User: How does an antibody grip a surface where greasy side chains, acidic groups and exposed backbone sit side by side? The target is the quinol monooxygenase YgiN from Bacillales.

Target sequence: MIIIHAYLTVNPSQREEFLEKAKRVVTGTQAEAGNISYQLYEDAEQPNTFVILEKWQDQAAVAHHQQTAHFIQFNQDAAGLLAGPAQVEFYHVADNK

Starting antibody Fv: VH: QVQLVQSGAEVKKPGSSVKVSCKASGGSILSLSISWVRQAPGQGLEWMGWITAYIGTTNYAQKFQGRVIITADESSNTAYMELNSLKSEDTAVYYCAKHPSPIRIRGKRTPAFALDIWGQGTMVTVSS VL: DIVLTQTPLSLPVSLGDQASISCRSSQSLVDSNGNNLLHWYLQKPGQSPKLLIYKASNRASGVPDRFSGSGSGTDFTLKISRVEAEDLGVYFCSQMLKASNHTFGAGTKLELK

Modelled complex:
């Protein structure tokens, strides 16, 4: 199992557009066979600081995700909406209880 | 700790292109956002652009838009910066540098948007 | 573009002196969450820049406590309480308030008298 945290800092003036685009990638990603979960959260104390919490069955599922139309479209759209580069963390979980 | 090791010095003619590599070790490039910064001889630092490797999205400084291409290759664990239509003014040391992983300050994650680990630099000389 | 103006451009010192370097921004560097997005780097001769201070006042890992950063909005200061030989080099302030507009000051050379 692979856990991904994708941290996104969004320009305040573009918050509504970001949330609209993010809803589409969340919906499309949750339909992928290898996706266990995929959800957008916001830091309650830091407005426009978001994280996508992702759980994937394996690395093949992540590689497939990176090739989907909804992933590619979101990342093209998001490039103009972020205040800085995304910060991405990967965790390889060996225990499949 | 992540380390960034860049390709060696290059001498180029005006009008040509250069592609500088930045190999990551001690971590996967997929977890990195990489900026490219240059420094002309005796001059200050000039930011060129960044890439988030997992996503493949880029952002370029307006001055370099249309001339610079920043890419990342997962299989080689390497980022690249290509600068086209070289001029003598492009003679500089080119650095790659990573943006920090999320930092915990008093239990809170805080984005820094700084450049915490730098490659050793690559001298590119453009002369006829 | 956001312009960062450093003063002085050259700062001659004796070892053990206090040193103070100013960085002034053409625009406020405060983000919507109150963070001052101003950073300080040291470039020693023949080396890559190294991060000293991020977000105006936070020391990077391994940076001695003789380095301190202060200021907010448009006016920022880096102080060195007792200059050591390893502190000599060029100091740059930088900002990344907007994703496509990361800029640096011209640098301040800290050098022996």

Reply: It has to cover the nonpolar patches while giving buried polar groups a partner. At the start, heavy CDR-H2 meets the target's helices and strands, CDR-H3 lies along strands and loops, and the light chain touches loops. Numbering is sequential along each chain. Every structure and effect here comes from computation, with nothing measured by experiment.

User: Is there any binding benefit from heavy L30W + light A99M?

Reply: None, the pair is a predicted liability. In CDR-H1, heavy W30 touches target F90 as the leucine does. In CDR-L3, light M99 spreads over target L82, A83 and G84 but lacks the alanine's backbone hydrogen bond to A83. Heavy Y54 also loses its hydrogen bond to target E54. The lost bonds may outweigh the added bulk, though neither mutation can be blamed alone.

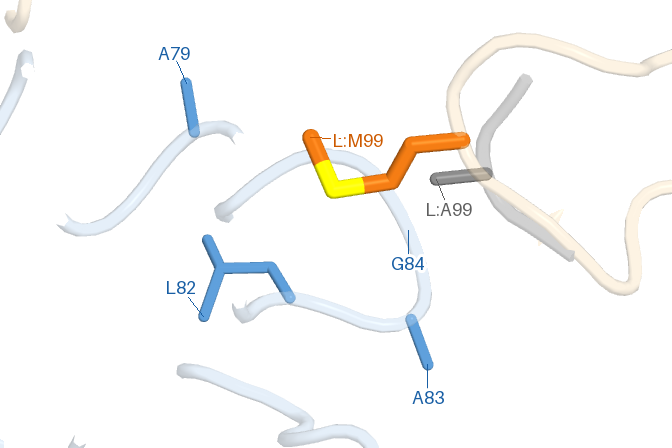
Light A99M beside target L82, A83 and G84, with the old side chain gray, the new one orange and target residues blue. Only one of the repeated predictions is pictured each time, with dashes for its possible hydrogen bonds; only those that persist from model to model count as bonds in the text.

User: Does the heavy Y54H + T58I mutant bind less well than the working design?

Reply: Yes, far less well in the prediction. Heavy Y54, in CDR-H2, nestles among target I4, Q66, F71, V88 and F90 and hydrogen bonds to E54. Histidine keeps that bond but packs only against I4 and V88. Heavy position 58 just grazes target A79 either way, so the smaller ring at 54 is the likelier cause.

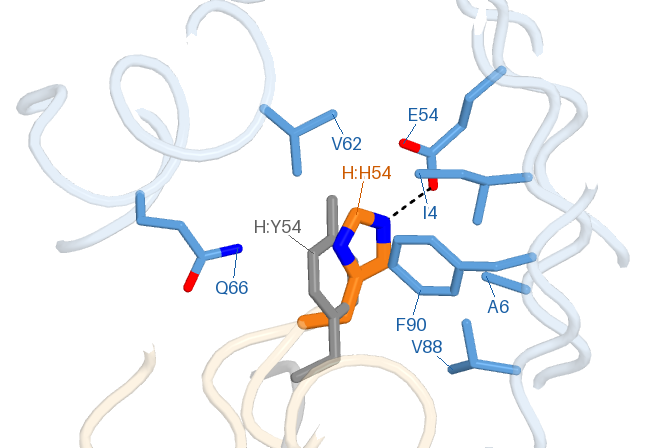
Heavy Y54H among target I4, E54, Q66, V88 and F90.

User: Does heavy L30V leave binding unchanged?

Reply: No, predicted binding goes down. Both side chains touch target F90, so the contacts don't explain it. The shorter valine may cover the ring less well.

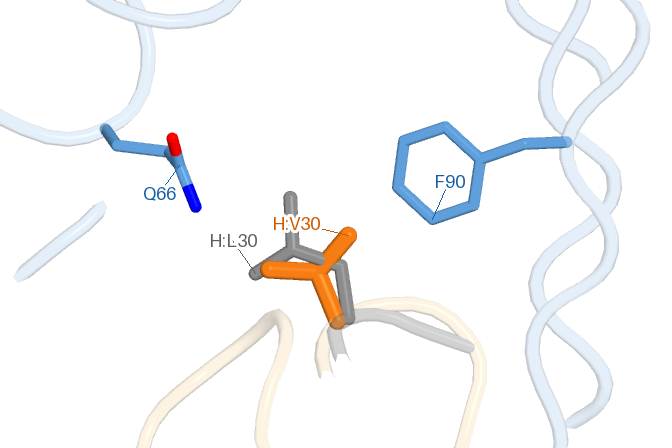
Heavy L30V near target Q66 and F90.

User: Should heavy L30W + W50S be carried forward?

Reply: No, the pair is predicted to undermine binding badly. Heavy W30 reaches target Q66 as well as F90, but serine at heavy 50 gives up the tryptophan's CDR-H2 packing against target G84 and P85. A broad ring suits such a flat stretch of loop, and losing it plausibly explains much of the drop, although neither mutation is tested alone.

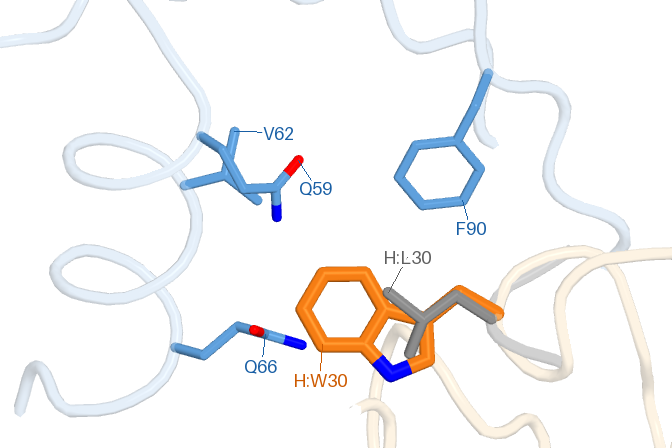
Heavy L30W near target Q66 and F90.

User: Judge heavy S33K: does binding drop?

Reply: Yes, predicted binding drops steeply. The CDR-H1 serine sits against target P85 and hydrogen bonds to the backbone of A86. The lysine mutant has no reliably modelled pose, so its contacts are unknown. A long, charged side chain probably cannot fit there.

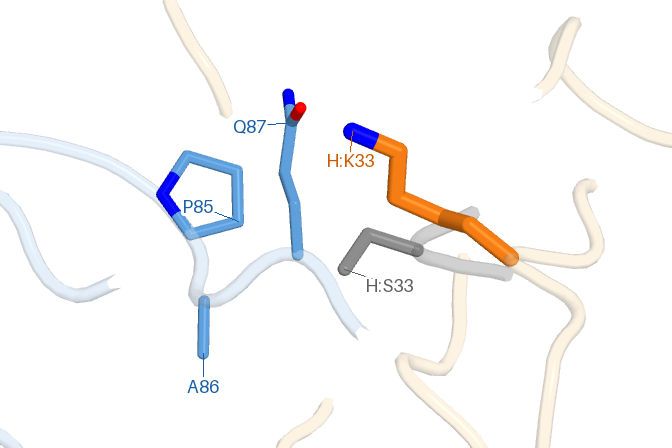
Heavy S33K by target P85, A86 and Q87.

User: Is anything gained from light K98R?

Reply: Yes, a predicted benefit, and it joins the working design. Lysine and arginine both only brush target A83 from CDR-L3. Heavy T57 gains a hydrogen bond to the backbone of target N75, but local contacts offer no explanation.

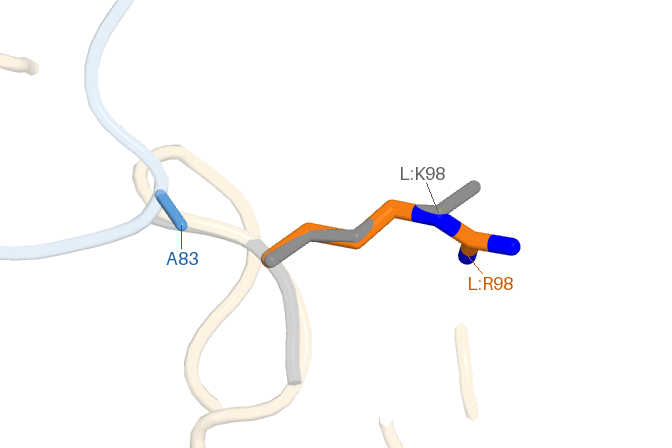
Light K98R next to target A83.

User: Does heavy S101T bind less well than that design?

Reply: No, it is predicted to bind about as well, and the serine stays. This CDR-H3 position skims target Q87, and threonine also skims E89. New hydrogen bonds elsewhere, from heavy A112 to target Q87 and light N33 to target T49, bring no clear advantage.

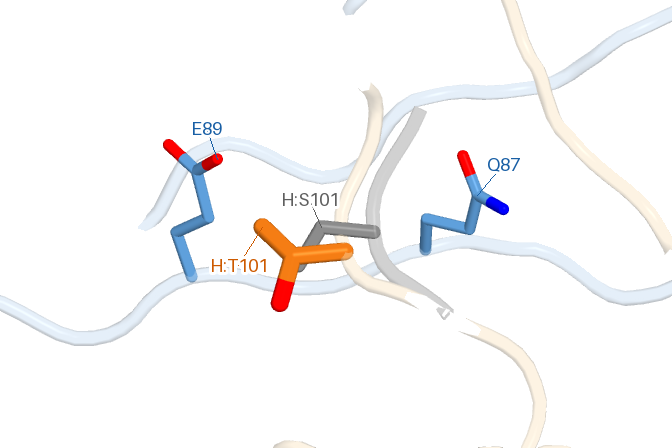
Heavy S101T near target Q87 and E89.

User: Is binding the same with heavy S28F?

Reply: No, computed binding goes up, and the mutation is kept. The CDR-H1 serine makes no lasting contact, whereas phenylalanine packs against target F90. Setting one aromatic ring against another probably buries more of this nonpolar patch.

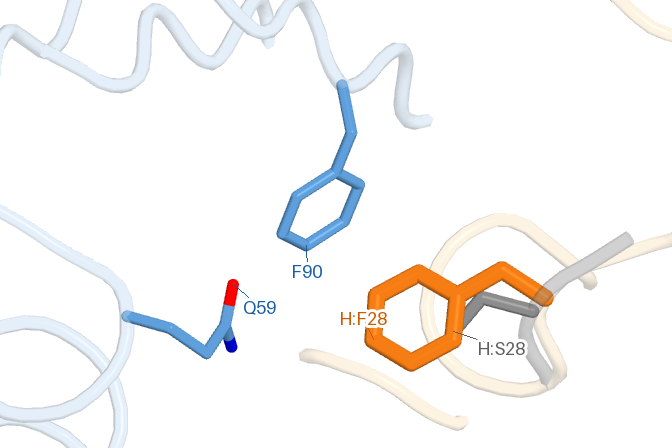
Heavy S28F near target Q59 and F90.

User: Should heavy Y54D go into the working design?

Reply: No, it is predicted to weaken binding severely, and no dependable pose emerges. Aspartate removes the ring that packs against target I4, V88 and F90, and would put a negative charge near target E54. Together with the histidine mutant, this suggests the pocket needs a large ring as well as a hydrogen bond.

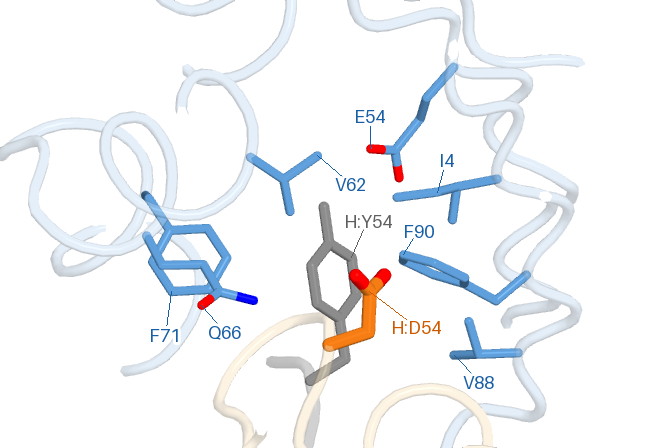
Heavy Y54D amid target I4, E54, V88 and F90.

User: Does binding fall with heavy N59G + P102A?

Reply: Yes, it falls in the prediction. Glycine loses the CDR-H2 asparagine's hydrogen bond to the backbone of target A79. In CDR-H3, the proline rests on target Y7, Q87 and E89, while alanine scarcely reaches the last two. Both mutations remove contacts and may loosen their loops, so their shares can't be separated.

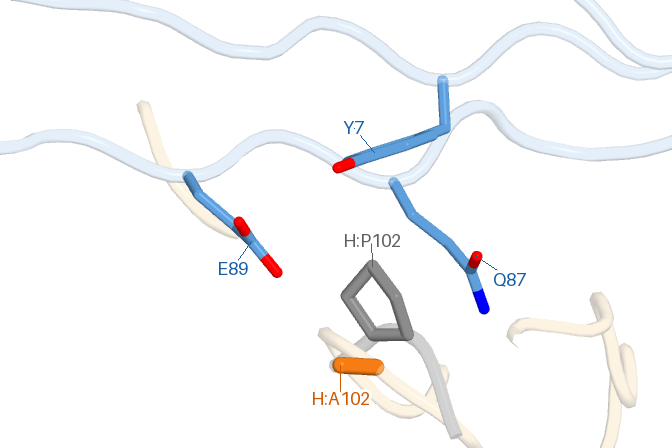
Heavy P102A beside target Y7, Q87 and E89.

User: Is there any benefit from heavy I55M + R109I + P111L?

Reply: Yes, a predicted gain, and all three are adopted. In CDR-H2, heavy M55 keeps the contacts with target N75 and also reaches L8. In CDR-H3, heavy I109 still packs on target Y7 but gives up the arginine's hydrogen bond to it and its salt bridge to E89, which heavy R104 now pairs with. Heavy L111 packs on target Y7 and Q87, where proline makes only glancing contact. Fuller nonpolar packing may be the reason, but the credit belongs to the set.

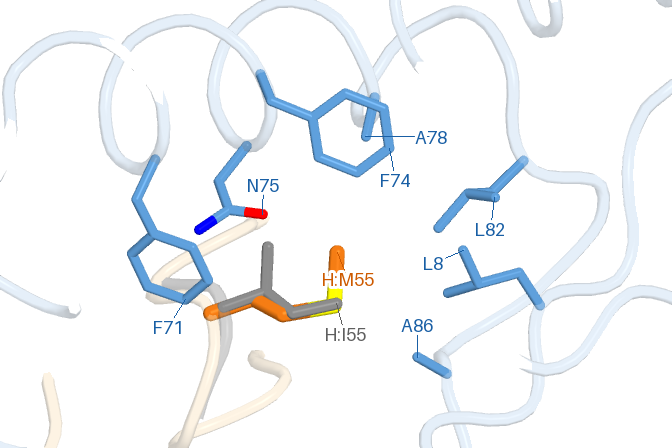
Heavy I55M near target L8, F74 and N75.

User: Does the heavy S33Q mutant bind less well?

Reply: Yes, less well by prediction. Glutamine touches target P85, A86 and Q87, but the serine's hydrogen bond to the A86 backbone is gone. With both lysine and glutamine faring worse, the position seems to want a small side chain that can make that bond.

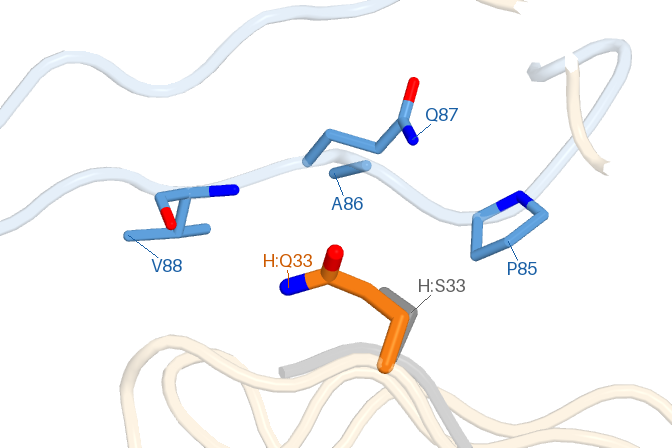
Heavy S33Q against target P85, A86 and Q87.

User: Does heavy F113H leave binding unchanged?

Reply: Yes, essentially unchanged in the model, so it isn't adopted. The CDR-H3 phenylalanine lies against target T9, G84 and P85, and histidine keeps only G84. The lost packing appears to matter little.

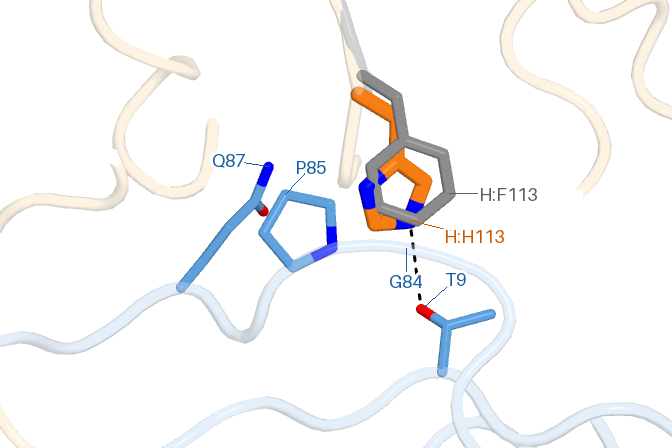
Heavy F113H near target T9, G84 and P85.

User: Is heavy K108R worth taking forward?

Reply: It's optional, since predicted binding is about the same, and the lysine stays. Either residue forms a salt bridge from CDR-H3 to target E45, so the swap preserves the chemistry.

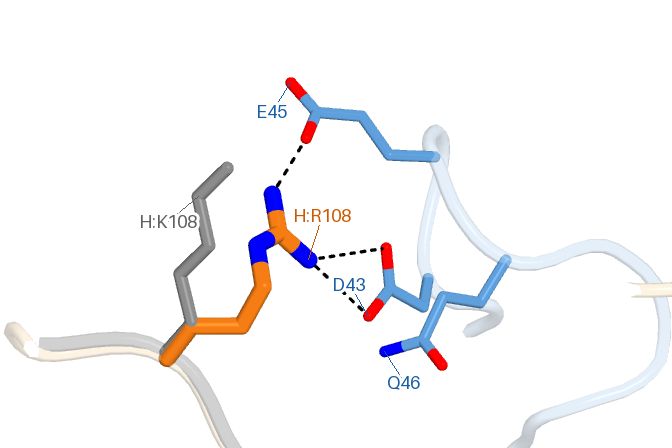
Heavy K108R near target D43, E45 and Q46.

User: Judge heavy F113T: does binding drop?

Reply: No, computed binding holds steady, and the working design is unchanged. Threonine has no stable target contact, and the loop's other contacts shift: heavy I103 and T110 gain backbone hydrogen bonds to target Q87 as heavy P100 loses its own. That may compensate, but as with histidine, the phenylalanine looks dispensable.

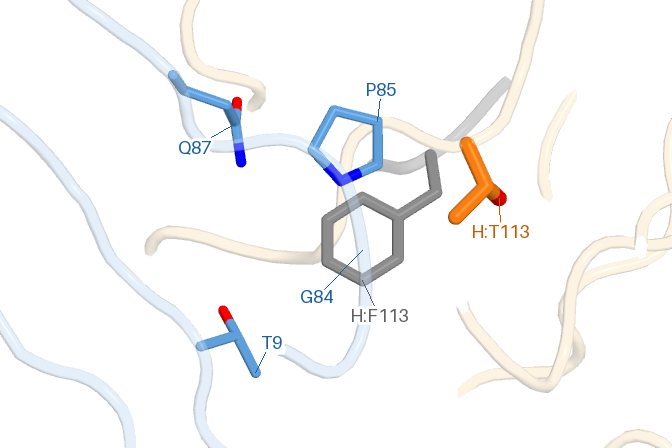
Heavy F113T by target T9, G84, P85 and Q87.

User: Is there any binding benefit from heavy P100Q + F113R?

Reply: Yes, a predicted benefit, and both are kept. Heavy R113 packs against target A83 and G84 and hydrogen bonds to the A83 backbone, which the phenylalanine cannot do with its side chain. Heavy Q100 loses the proline's backbone bond to target Q87, and the salt bridge from heavy K108 to target E45 also disappears. The arginine's new bond is a plausible source of the gain, but neither mutation is tested alone.

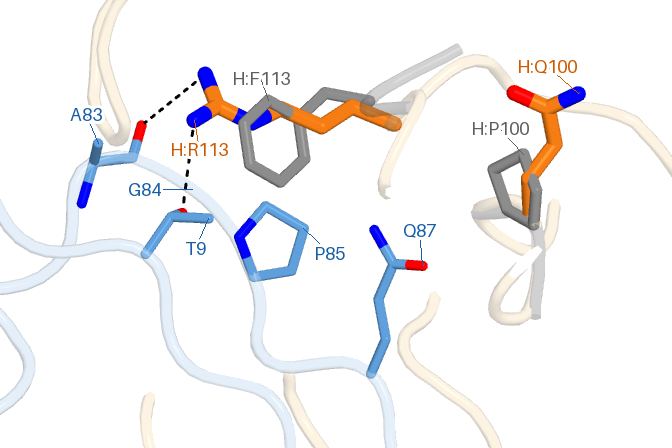
Heavy P100Q and F113R near target A83, G84, P85 and Q87.

User: Which design comes out best overall?

Reply: The one carrying heavy S28F + I55M + P100Q + R109I + P111L + F113R and light K98R. It is predicted to bind far better than the start, with a confidently modelled interface.

Final sequences: VH: QVQLVQSGAEVKKPGSSVKVSCKASGGFILSLSISWVRQAPGQGLEWMGWITAYMGTTNYAQKFQGRVIITADESSNTAYMELNSLKSEDTAVYYCAKHQSPIRIRGKITLARALDIWGQGTMVTVSS VL: DIVLTQTPLSLPVSLGDQASISCRSSQSLVDSNGNNLLHWYLQKPGQSPKLLIYKASNRASGVPDRFSGSGSGTDFTLKISRVEAEDLGVYFCSQMLRASNHTFGAGTKLELK

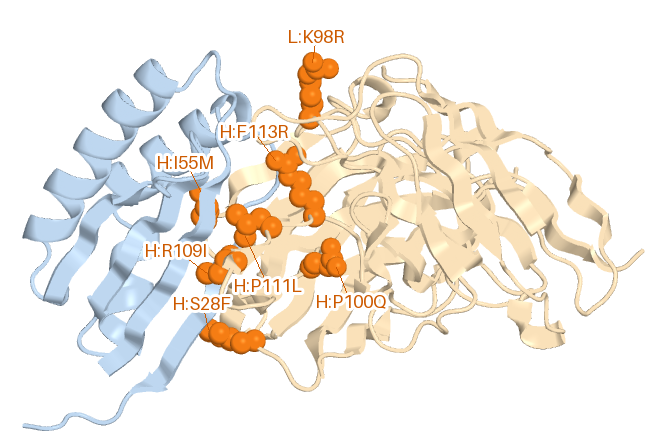
The whole final complex, with the target pale blue, the binder pale orange and side chains that differ from the start as orange spheres.

User: So what does this target want from a binder?

Reply: The predictions favor a tyrosine at heavy 54, filling the pocket by target I4, V88 and F90 while hydrogen bonding to E54. They favor nonpolar cover for target F90 from heavy F28 and L30, and a small serine at heavy 33 bonded to the target A86 backbone.

Evidence from combined mutations supports heavy W50 over target G84 and P85, heavy M55 reaching target L8, and heavy P102, I109 and L111 around target Y7. It also supports hydrogen bonds to exposed target backbone, from heavy N59 to A79 and from heavy R113 and light A99 to A83. Arginine is preferred at light 98 for unclear reasons, while heavy 101 and 108 tolerate conservative swaps and heavy 113 accepts quite different side chains.

The predictions argue against a smaller or acidic residue at heavy 54, a long side chain at heavy 33, valine at heavy 30, and stripping the ring from heavy 50.